# Editing a nanobody against thioredoxin domain-containing protein 17

The target is thioredoxin domain-containing protein 17: MVRRINVEGYEAVKKAIEENSNSNSLFVLFCGSKDDKGKSWCPDCVAAEPIIEEGLKIAPEDSVFIYCSVGDRTYWKDPNNEFRKDPNFKLTSVPTLVKWNTPRRLDDEQCKSAALVTMLFEE

The starting binder is a nanobody (VHH) of 118 residues: EVQLVESGGGLVQPGRSLTLSCAASGFTISTNIMGWYRQAPGKQRELVAAIRDGRPGYADSVKGRFTISRDNAKNSIYLQMNSLRPEDTALYYCAAFIQEGLRLKTYWGQGTQVTVSS

Predicted complex (target, then binder):
């Protein structure tokens, strides 16, 4: 069973990644924050989430999956926000799906392609 | 310079087959994800097939009918399209997904037209 961790914001995701750095497969999804009804302000995140949920079924069982809410829309649109500036993240879009410590990263358009999401989760 | 050159498109009758080819230069396909996209008039471009390390993936709409393959010696990928339907009519693009820094950058060919019509 894939272990799931939900975090909000830059400091929380850095801590979660550090605490799970020894995992064989560590995946991080960055999405716009959700409202009180559980819906992200980002339409691409809303569209990608069911595709990513389906793709998670094929991830190795000892995998860790971190869902990171990056912040509200105002914070995300600030070009100087921490996720855009940090060289280890350097995000340009949400959703962004990453296999941590590998070059495997999907941008917002790519996260909506079931075949690419499946390939990111495969060994 | 990364280049992708598609060929093999044309006009075919429903139920027939067609093979598309994509010759790549400027990089080695064996270490990258390669794929085929299509764009029908008035629709968004969609990924129909992709291949990584010899393992293919397909959109549901083409499973069982389309087969992606690659030939590392020729630095080329192929799309075998069987049992073609009018809804397969589209401009078909070869795509390469190449890691550049922290981004998986997509490179596109110019496309080859497939028209399925009586």
């Amino acid at each position: 069973m894939v272990r799931r961790i939900n975090v909000e914001g830059y400091e929380a995701v850095k801590k979660a990644i550090e605490e799970n750095s020894n995992s064989n497969s560590l995946f991080v999804l960055f999405c716009g924050s959700k409202d009180d009804k559980g819906k992200s302000w980002c339409p691409d995140c809303v569209a990608a989430e069911p595709i990513i949920e389906e793709g998670l079924k094929i991830a190795p069982e000892d995998s860790v999956f971190i869902y990171c809410s990056v912040g509200d829309r105002t914070y995300w649109k600030d070009p100087n926000n921490e996720f855009r500036k940090d060289p280890n993240f350097k995000l340009t879009s949400v959703p962004t799906l990453v296999k941590w410590n590998t070059p495997r990263r999907l941008d917002d358009e790519q996260c909506k392609s079931a075949a690419l999401v499946t390939m990111l989760f495969e060994e | 310079e990364v280049q992708l050159v598609e060929s093999g498109g044309g006009l075919v009758q429903p139920g027939r087959s067609l093979t598309l080819s994509c010759a790549a230069s400027g990089f080695t396909i064996s270490t990258n994800i390669m794929g085929w996209y299509r764009q029908a008039p008035g629709k968004q471009r969609e990924l129909v097939a992709a291949i990584r390390d010899g393992r293919p993936g397909y959109a549901d709409s083409v499973k069982g009918r389309f087969t992606i393959s690659r030939d590392n010696a020729k630095n080329s990928i192929y799309l075998q399209m069987n049992s073609l339907r009018p809804e397969d009519t589209a401009l078909y693009y070869c795509a390469a997904f190449i890691q550049e820094g922290l981004r998986l950058k997509t490179y596109w060919g110019q496309g080859t037209q497939v028209t399925v019509s009586s």

The site lies toward the target's C-terminus. Its helical part offers nonpolar Ala115, Leu116 and Met119 alongside polar Gln110, Lys112 and Glu122. Loops add Pro87, Phe89, Lys90, the stretch from Pro103 to Leu106, Ser113 and Glu123.

All structures and outcomes here are computed predictions, and no binding has been measured. Each round edits the best design so far, and only edits that improve on it are carried forward. Numbering runs sequentially along each chain, without an antibody scheme.

## Round 1: Leu102Arg

What happens when binder Leu102, in the CDR3 loop, becomes a charged arginine? The starting design has no reliable placement on the target, so the leucine's partners are unknown.

Result: The edit is predicted to impair binding. The variant cannot be placed either, so no contacts explain why.

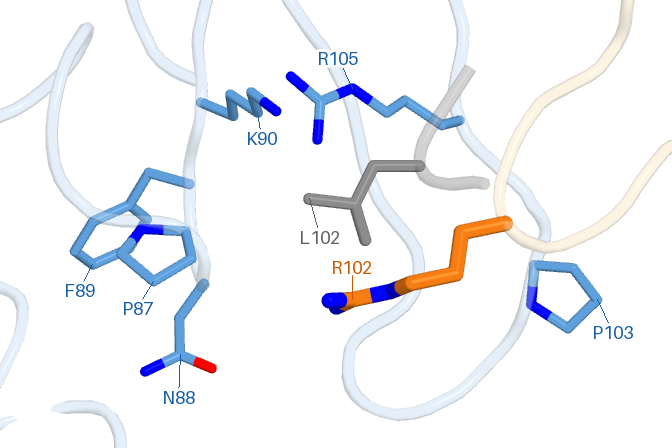
Leu102Arg near target Asn88, Pro103 and Arg105, with the old side chain gray, the new one orange and target residues blue. Here and below, any dashes link polar atoms that lie close in one sampled model; a bond that most other predictions lack is treated as absent in the text.

## Round 2: Ala50Val

Does binder position 50, in CDR2, prefer a bulkier, branched valine to alanine?

Result: Valine is predicted to be damaging. The binding geometry remains uncertain, as does the cause.

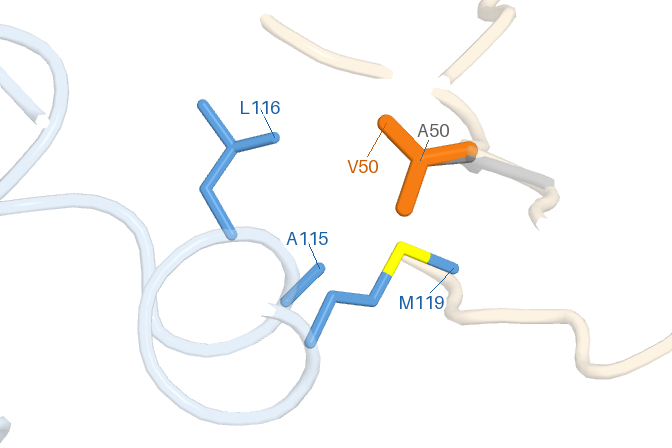
Ala50Val with target Ala115, Leu116 and Met119.

## Round 3: Leu104Met

How does methionine, also nonpolar but more flexible, compare with the binder's Leu104 in CDR3?

Result: The swap is expected to reduce affinity, with no dependable interface to interpret.

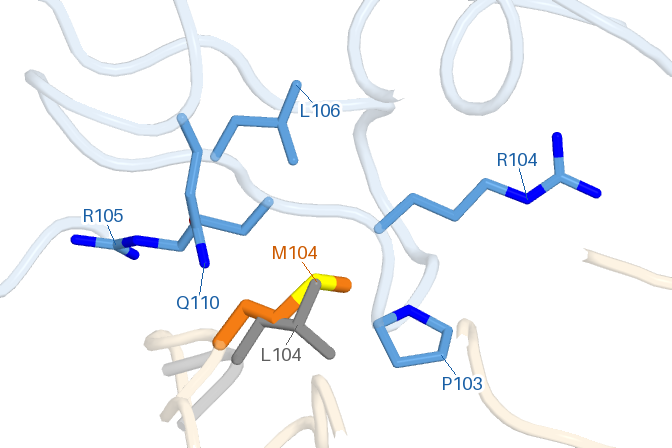
Leu104Met beside target Arg105, Leu106 and Gln110.

## Round 4: Tyr58Val

What if the binder's Tyr58, in CDR2, trades its aromatic ring and hydroxyl for a small valine?

Result: This is predicted to destabilize the complex. Without a settled pose, the ring's role stays unclear.

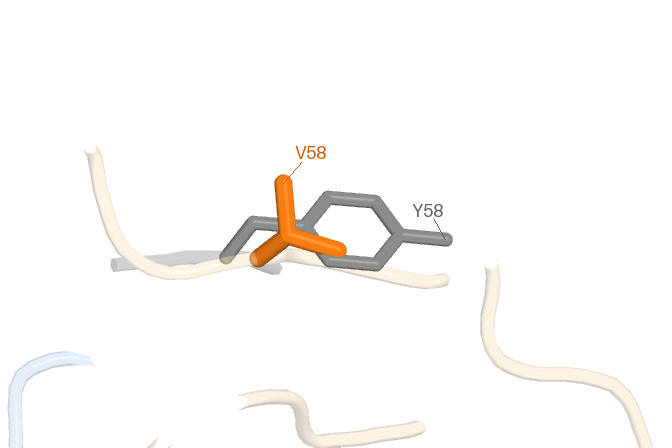
Tyr58Val, with the old binder superimposed on the new pose and no target residue near enough to draw.

## Round 5: Gly57Leu

Glycine allows unusual backbone freedom, so what does leucine do in place of binder Gly57 in CDR2?

Result: Leucine is predicted to impair binding. It might restrict the loop, but there are no trustworthy contacts to consult.

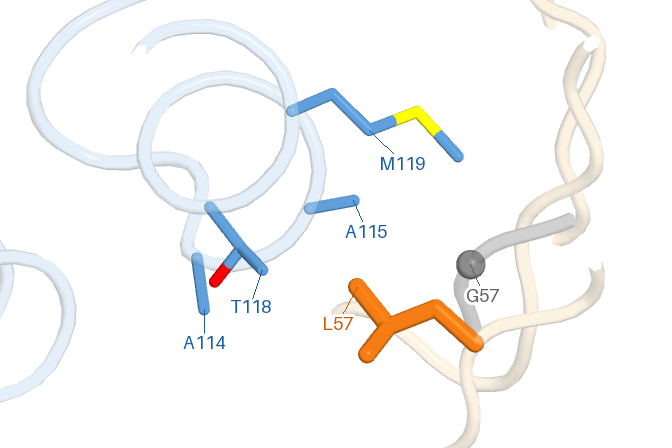
Gly57Leu with target Ala114, Ala115, Thr118 and Met119.

## Round 6: Tyr58Ile + Phe97Met + Leu102Arg

What follows when two binder aromatics, Tyr58 in CDR2 and Phe97 in CDR3, become isoleucine and methionine while Leu102 becomes arginine?

Result: The combination is predicted to be damaging. Leu102Arg fares poorly alone, but the other edits' effects cannot be separated, and the pose stays unresolved.

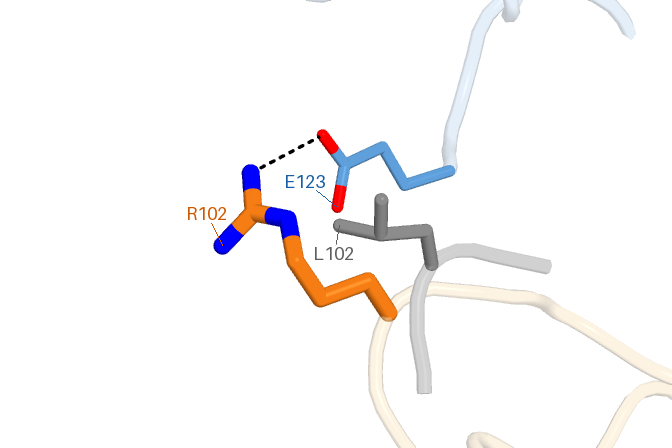
Leu102Arg and target Glu123, with the old binder overlaid on the new pose.

## Round 7: Arg55Val

How does the binder respond when long, positive Arg55 in CDR2 becomes a compact, neutral valine?

Result: Valine is expected to reduce affinity, again without a clear structural reason. The starting sequence remains the best design so far.

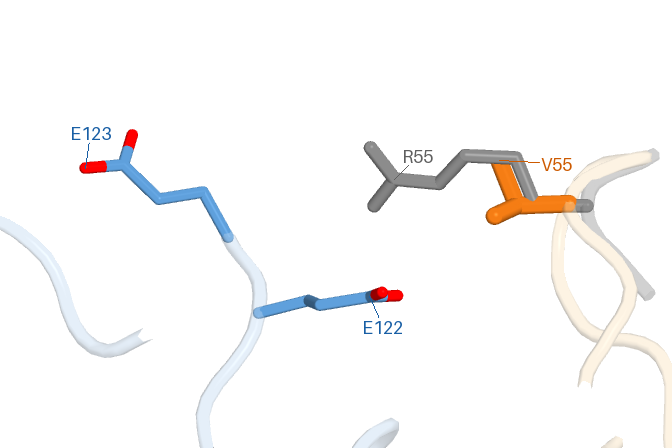
Arg55Val with target Glu122 and Glu123.

## Round 8: Gln99Tyr + Leu104Gln

What if the binder's CDR3 takes an aromatic tyrosine for Gln99 and a polar glutamine for Leu104, neither of which has known partners?

Result: The pair is predicted to improve binding and is carried forward. The nanobody now has a credible pose, with Tyr99 resting against target Pro103 and Gln104 hydrogen bonding to target Gln110. Aromatic rings pack well on proline and amides pair readily, so either edit could contribute.

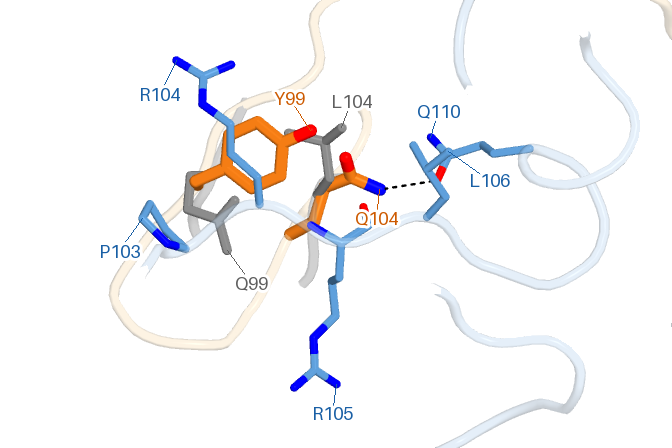
Gln99Tyr + Leu104Gln with target Pro103, Arg104, Arg105 and Gln110.

## Round 9: Ile33Glu + Ile51Val

Binder Ile33, in CDR1, lightly contacts target Arg104, Leu116 and Met119, while Ile51, in CDR2, grazes that same methionine. What happens when the first becomes glutamate and the second valine?

Result: The edits are predicted to be severely damaging, and the defined pose is lost. A charge beside the nonpolar patch of target Leu116 and Met119 is a plausible cause, though Ile51Val may share the blame.

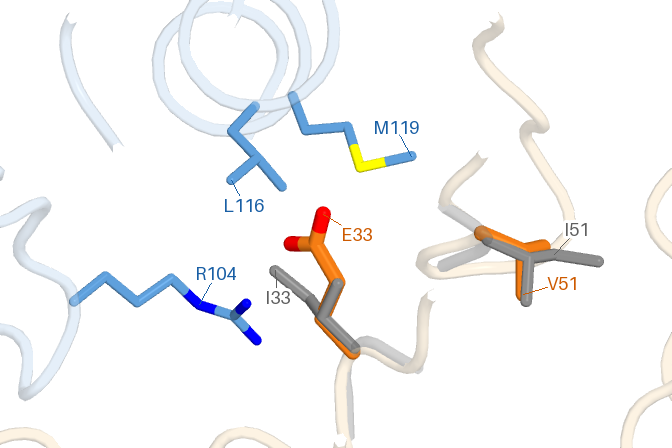
Ile33Glu + Ile51Val, overlaid on the earlier design's pose, with target Arg104, Leu116 and Met119.

## Round 10: Pro56Gly + Phe97Val

In the binder, Pro56 of CDR2 brushes target Met119, and Phe97 lies against target Leu116. How do the smaller glycine and valine compare?

Result: Together they are expected to reduce affinity sharply, leaving no reliable placement. Valine may be too short to reach target Leu116, and glycine may loosen CDR2, but neither edit is tested alone.

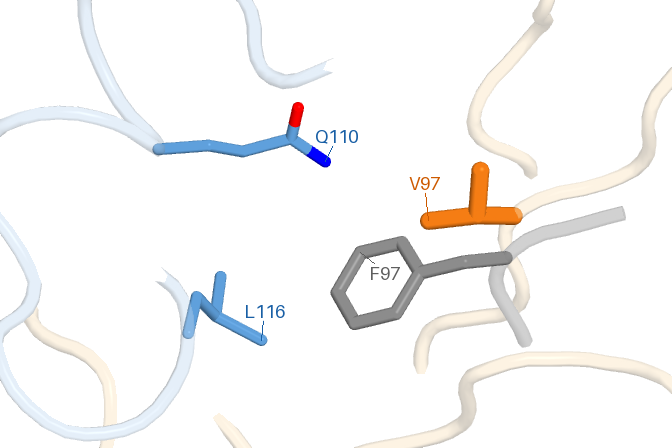
Phe97Val with target Gln110 and Leu116.

## Round 11: Tyr99Gln + Leu102Phe

Binder Tyr99 contacts target Pro103, while binder Leu102 meets target Asn88 and hydrogen bonds through its backbone to target Arg105. What comes of restoring Gln99 and putting phenylalanine at 102?

Result: The pair is predicted to destabilize the complex, and the pose becomes uncertain. The larger ring may fit poorly at 102, although its effect cannot be separated from the change at 99.

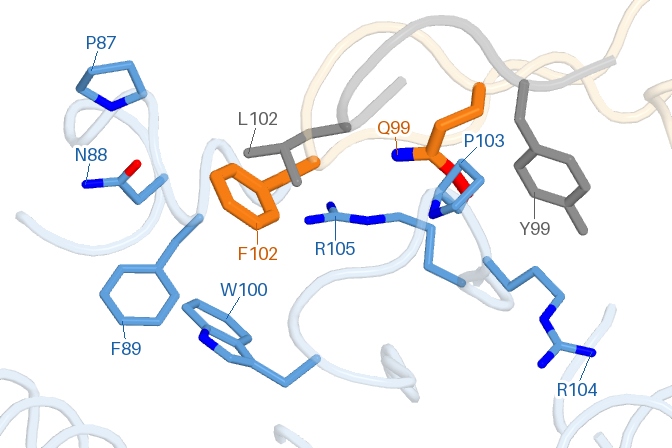
Tyr99Gln + Leu102Phe with target Asn88, Phe89, Pro103 and Arg105.

## Round 12: Phe97Glu

Can glutamate take the place of binder Phe97 against target Leu116?

Result: This single edit is predicted to impair binding greatly, and the nanobody can no longer be placed. A carboxylate would probably have to shed water here, and a leucine offers no polar partner in return.

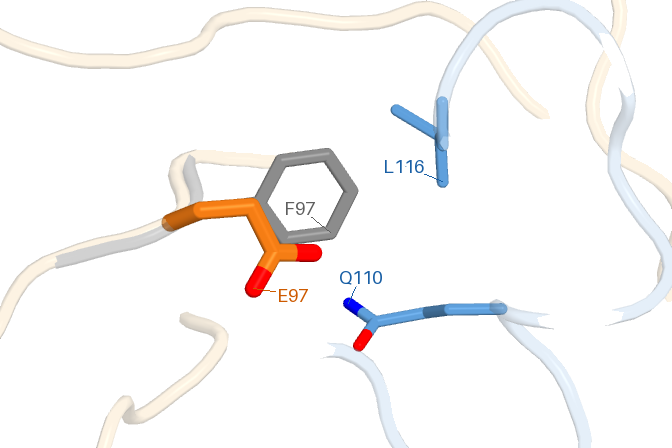
Phe97Glu, superimposed on the earlier design's pose, with target Gln110 and Leu116.

## Round 13: Arg52Tyr

Binder Arg52, in CDR2, packs against target Met119 and Glu123 and forms a salt bridge with the latter, but also presses on the like-charged target Arg104. How does a neutral tyrosine fare?

Result: Tyrosine is predicted to be highly damaging, with no dependable pose. The salt bridge and arginine's flexible reach probably outweigh any repulsion.

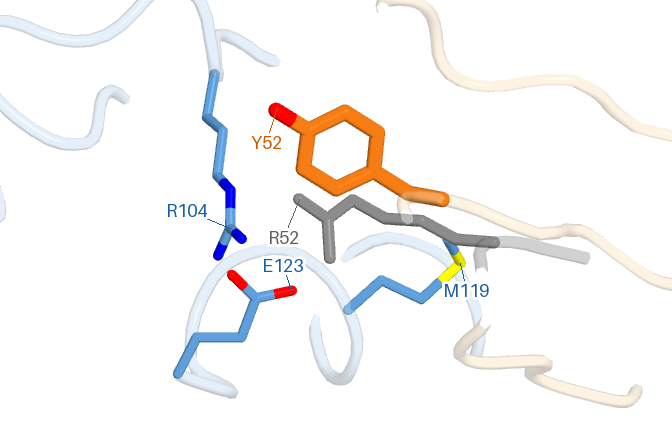
Arg52Tyr with target Arg104, Met119 and Glu123.

## Round 14: Ile33Thr + Tyr99Phe

Binder Ile33 sits at the fringe of target Arg104, Leu116 and Met119, and binder Tyr99 leans on target Pro103. What do threonine at 33 and phenylalanine at 99 change?

Result: The modelled interface deteriorates. Thr33 keeps only faint contact with target Leu116 and Met119, while Phe99 spreads across target Pro103, Arg104 and Arg105. Binder Arg52 gains a hydrogen bond to the backbone of target Met119, and binder Arg103 reaches target Lys90. These added contacts do not explain the decline, though a polar threonine may suit the nonpolar patch less well.

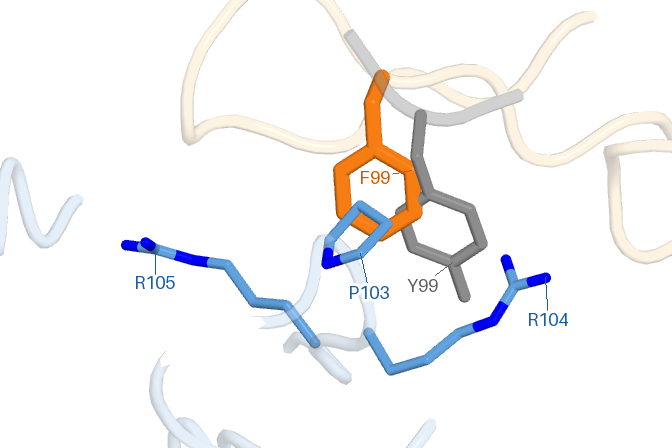
Tyr99Phe with target Pro103, Arg104 and Arg105.

## Round 15: Phe97Asn

What about asparagine, polar but uncharged, where binder Phe97 meets target Leu116?

Result: Asparagine is predicted to destabilize the complex strongly, and the pose is again lost. Taken with Phe97Glu, this suggests that the position needs nonpolar packing, and that avoiding charge is not enough.

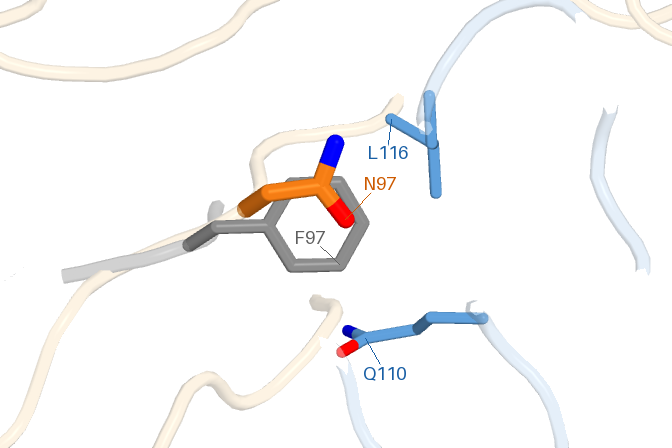
Phe97Asn with target Gln110 and Leu116.

## Round 16: Arg55Gly

Binder Arg55 makes only glancing contact with target Met119 and Glu122. What happens when its side chain is removed?

Result: Glycine is predicted to be advantageous and is kept. Gly55 still skims target Met119, while binder Arg52 gains a salt bridge to target Glu122 and leaves the like-charged target Arg104. Glycine may give the loop the room or flexibility to position Arg52 better. Valine, which also removes the charge, fares poorly in round 7, though in a different background.

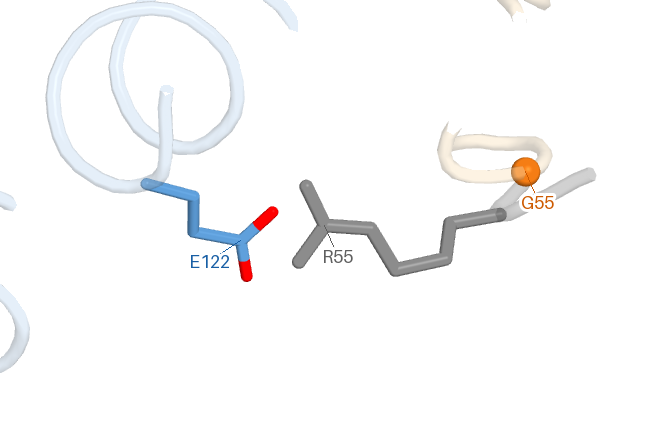
Arg55Gly with target Glu122.

## Round 17: Phe97Leu + Tyr99Gln + Gln104Leu

In the best design so far, Phe97 contacts target Leu116, and Gln104 hydrogen bonds to target Gln110. Binder Tyr99 lies on target Pro103 and Arg104 and hydrogen bonds to the backbone of target Arg105. What if 97 becomes leucine while 99 and 104 return to their starting residues?

Result: The trio is expected to enhance affinity and is carried forward. Leu97 keeps the packing against target Leu116. Gln99 touches target Pro103 and hydrogen bonds to its backbone, while Leu104 rests on target Gln110 and bonds to it through its own backbone. Binder Leu102 shifts its packing from target Asn88 to Arg105, and binder Arg45 loses a salt bridge to target Glu109.

Leucine at 97 plausibly supplies nonpolar reach that valine, glutamate and asparagine lack, but no single edit can take the credit. The round 8 residues are evidently dispensable in this setting.

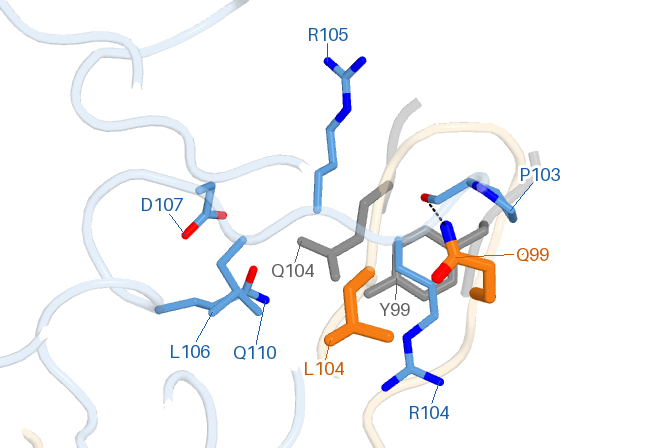
Tyr99Gln + Gln104Leu with target Pro103, Arg105, Asp107 and Gln110.

## Round 18: Arg103Gly

Binder Arg103, in CDR3, has no consistent partner on the target. Does replacing it with glycine matter?

Result: The modelled interface improves, and the edit stays. Gly103 forms a backbone-to-backbone hydrogen bond with target Pro103, while binder Leu102 loses its backbone bond to target Arg105. Glycine probably lets CDR3 adopt a shape that better matches the target loop.

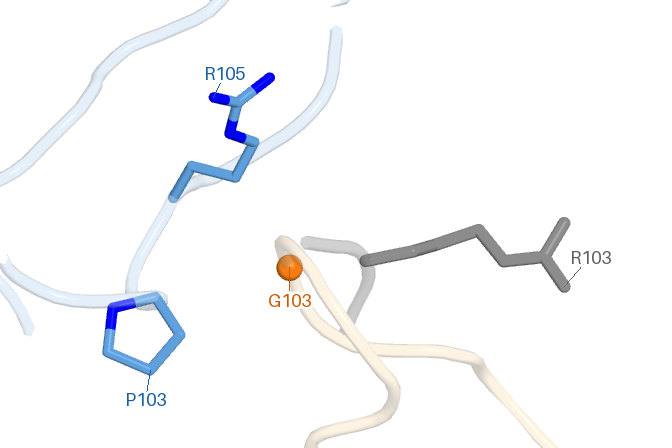
Arg103Gly with target Pro103 and Arg105.

## The best design

The best design overall is: EVQLVESGGGLVQPGRSLTLSCAASGFTISTNIMGWYRQAPGKQRELVAAIRDGGPGYADSVKGRFTISRDNAKNSIYLQMNSLRPEDTALYYCAALIQEGLGLKTYWGQGTQVTVSS

It differs from the start by Arg55Gly + Phe97Leu + Arg103Gly. Together these edits are predicted to improve binding greatly, and the interface is modelled with confidence.

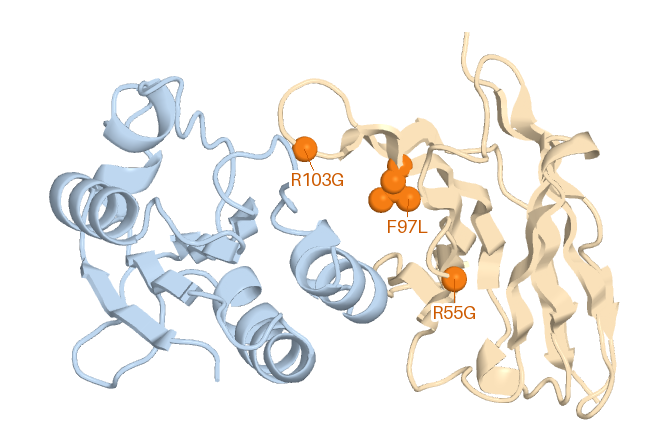
The whole final complex, with the target pale blue, the binder pale orange and side chains that differ from the start as orange spheres.

## What this target wants

The predictions favor nonpolar side chains over target Leu116 and Met119. Binder Ile33 covers both, Leu97 meets target Leu116, and framework Leu47 lies against target Ser113 and Leu116. Around that patch, they favor arginine at binder position 52, pairing with target Glu122 and Glu123. Framework Gln44 adds a hydrogen bond to target Lys112, though neither framework position is tested.

Target Pro103, Arg105 and Gln110 call for a close fit from CDR3. Binder Gln99 supplies an amide, Leu102 provides packing, and Gly103 and Leu104 contribute backbone hydrogen bonds. Glycine is favored over a loosely engaged arginine at binder positions 55 and 103.

The clearest things to avoid in the binder are a polar or charged residue at 97 and tyrosine in place of Arg52. With less certainty, because the edits come in combinations or lack a reliable pose, the predictions also disfavor polar residues at 33, valine at 97, and arginine or phenylalanine at 102.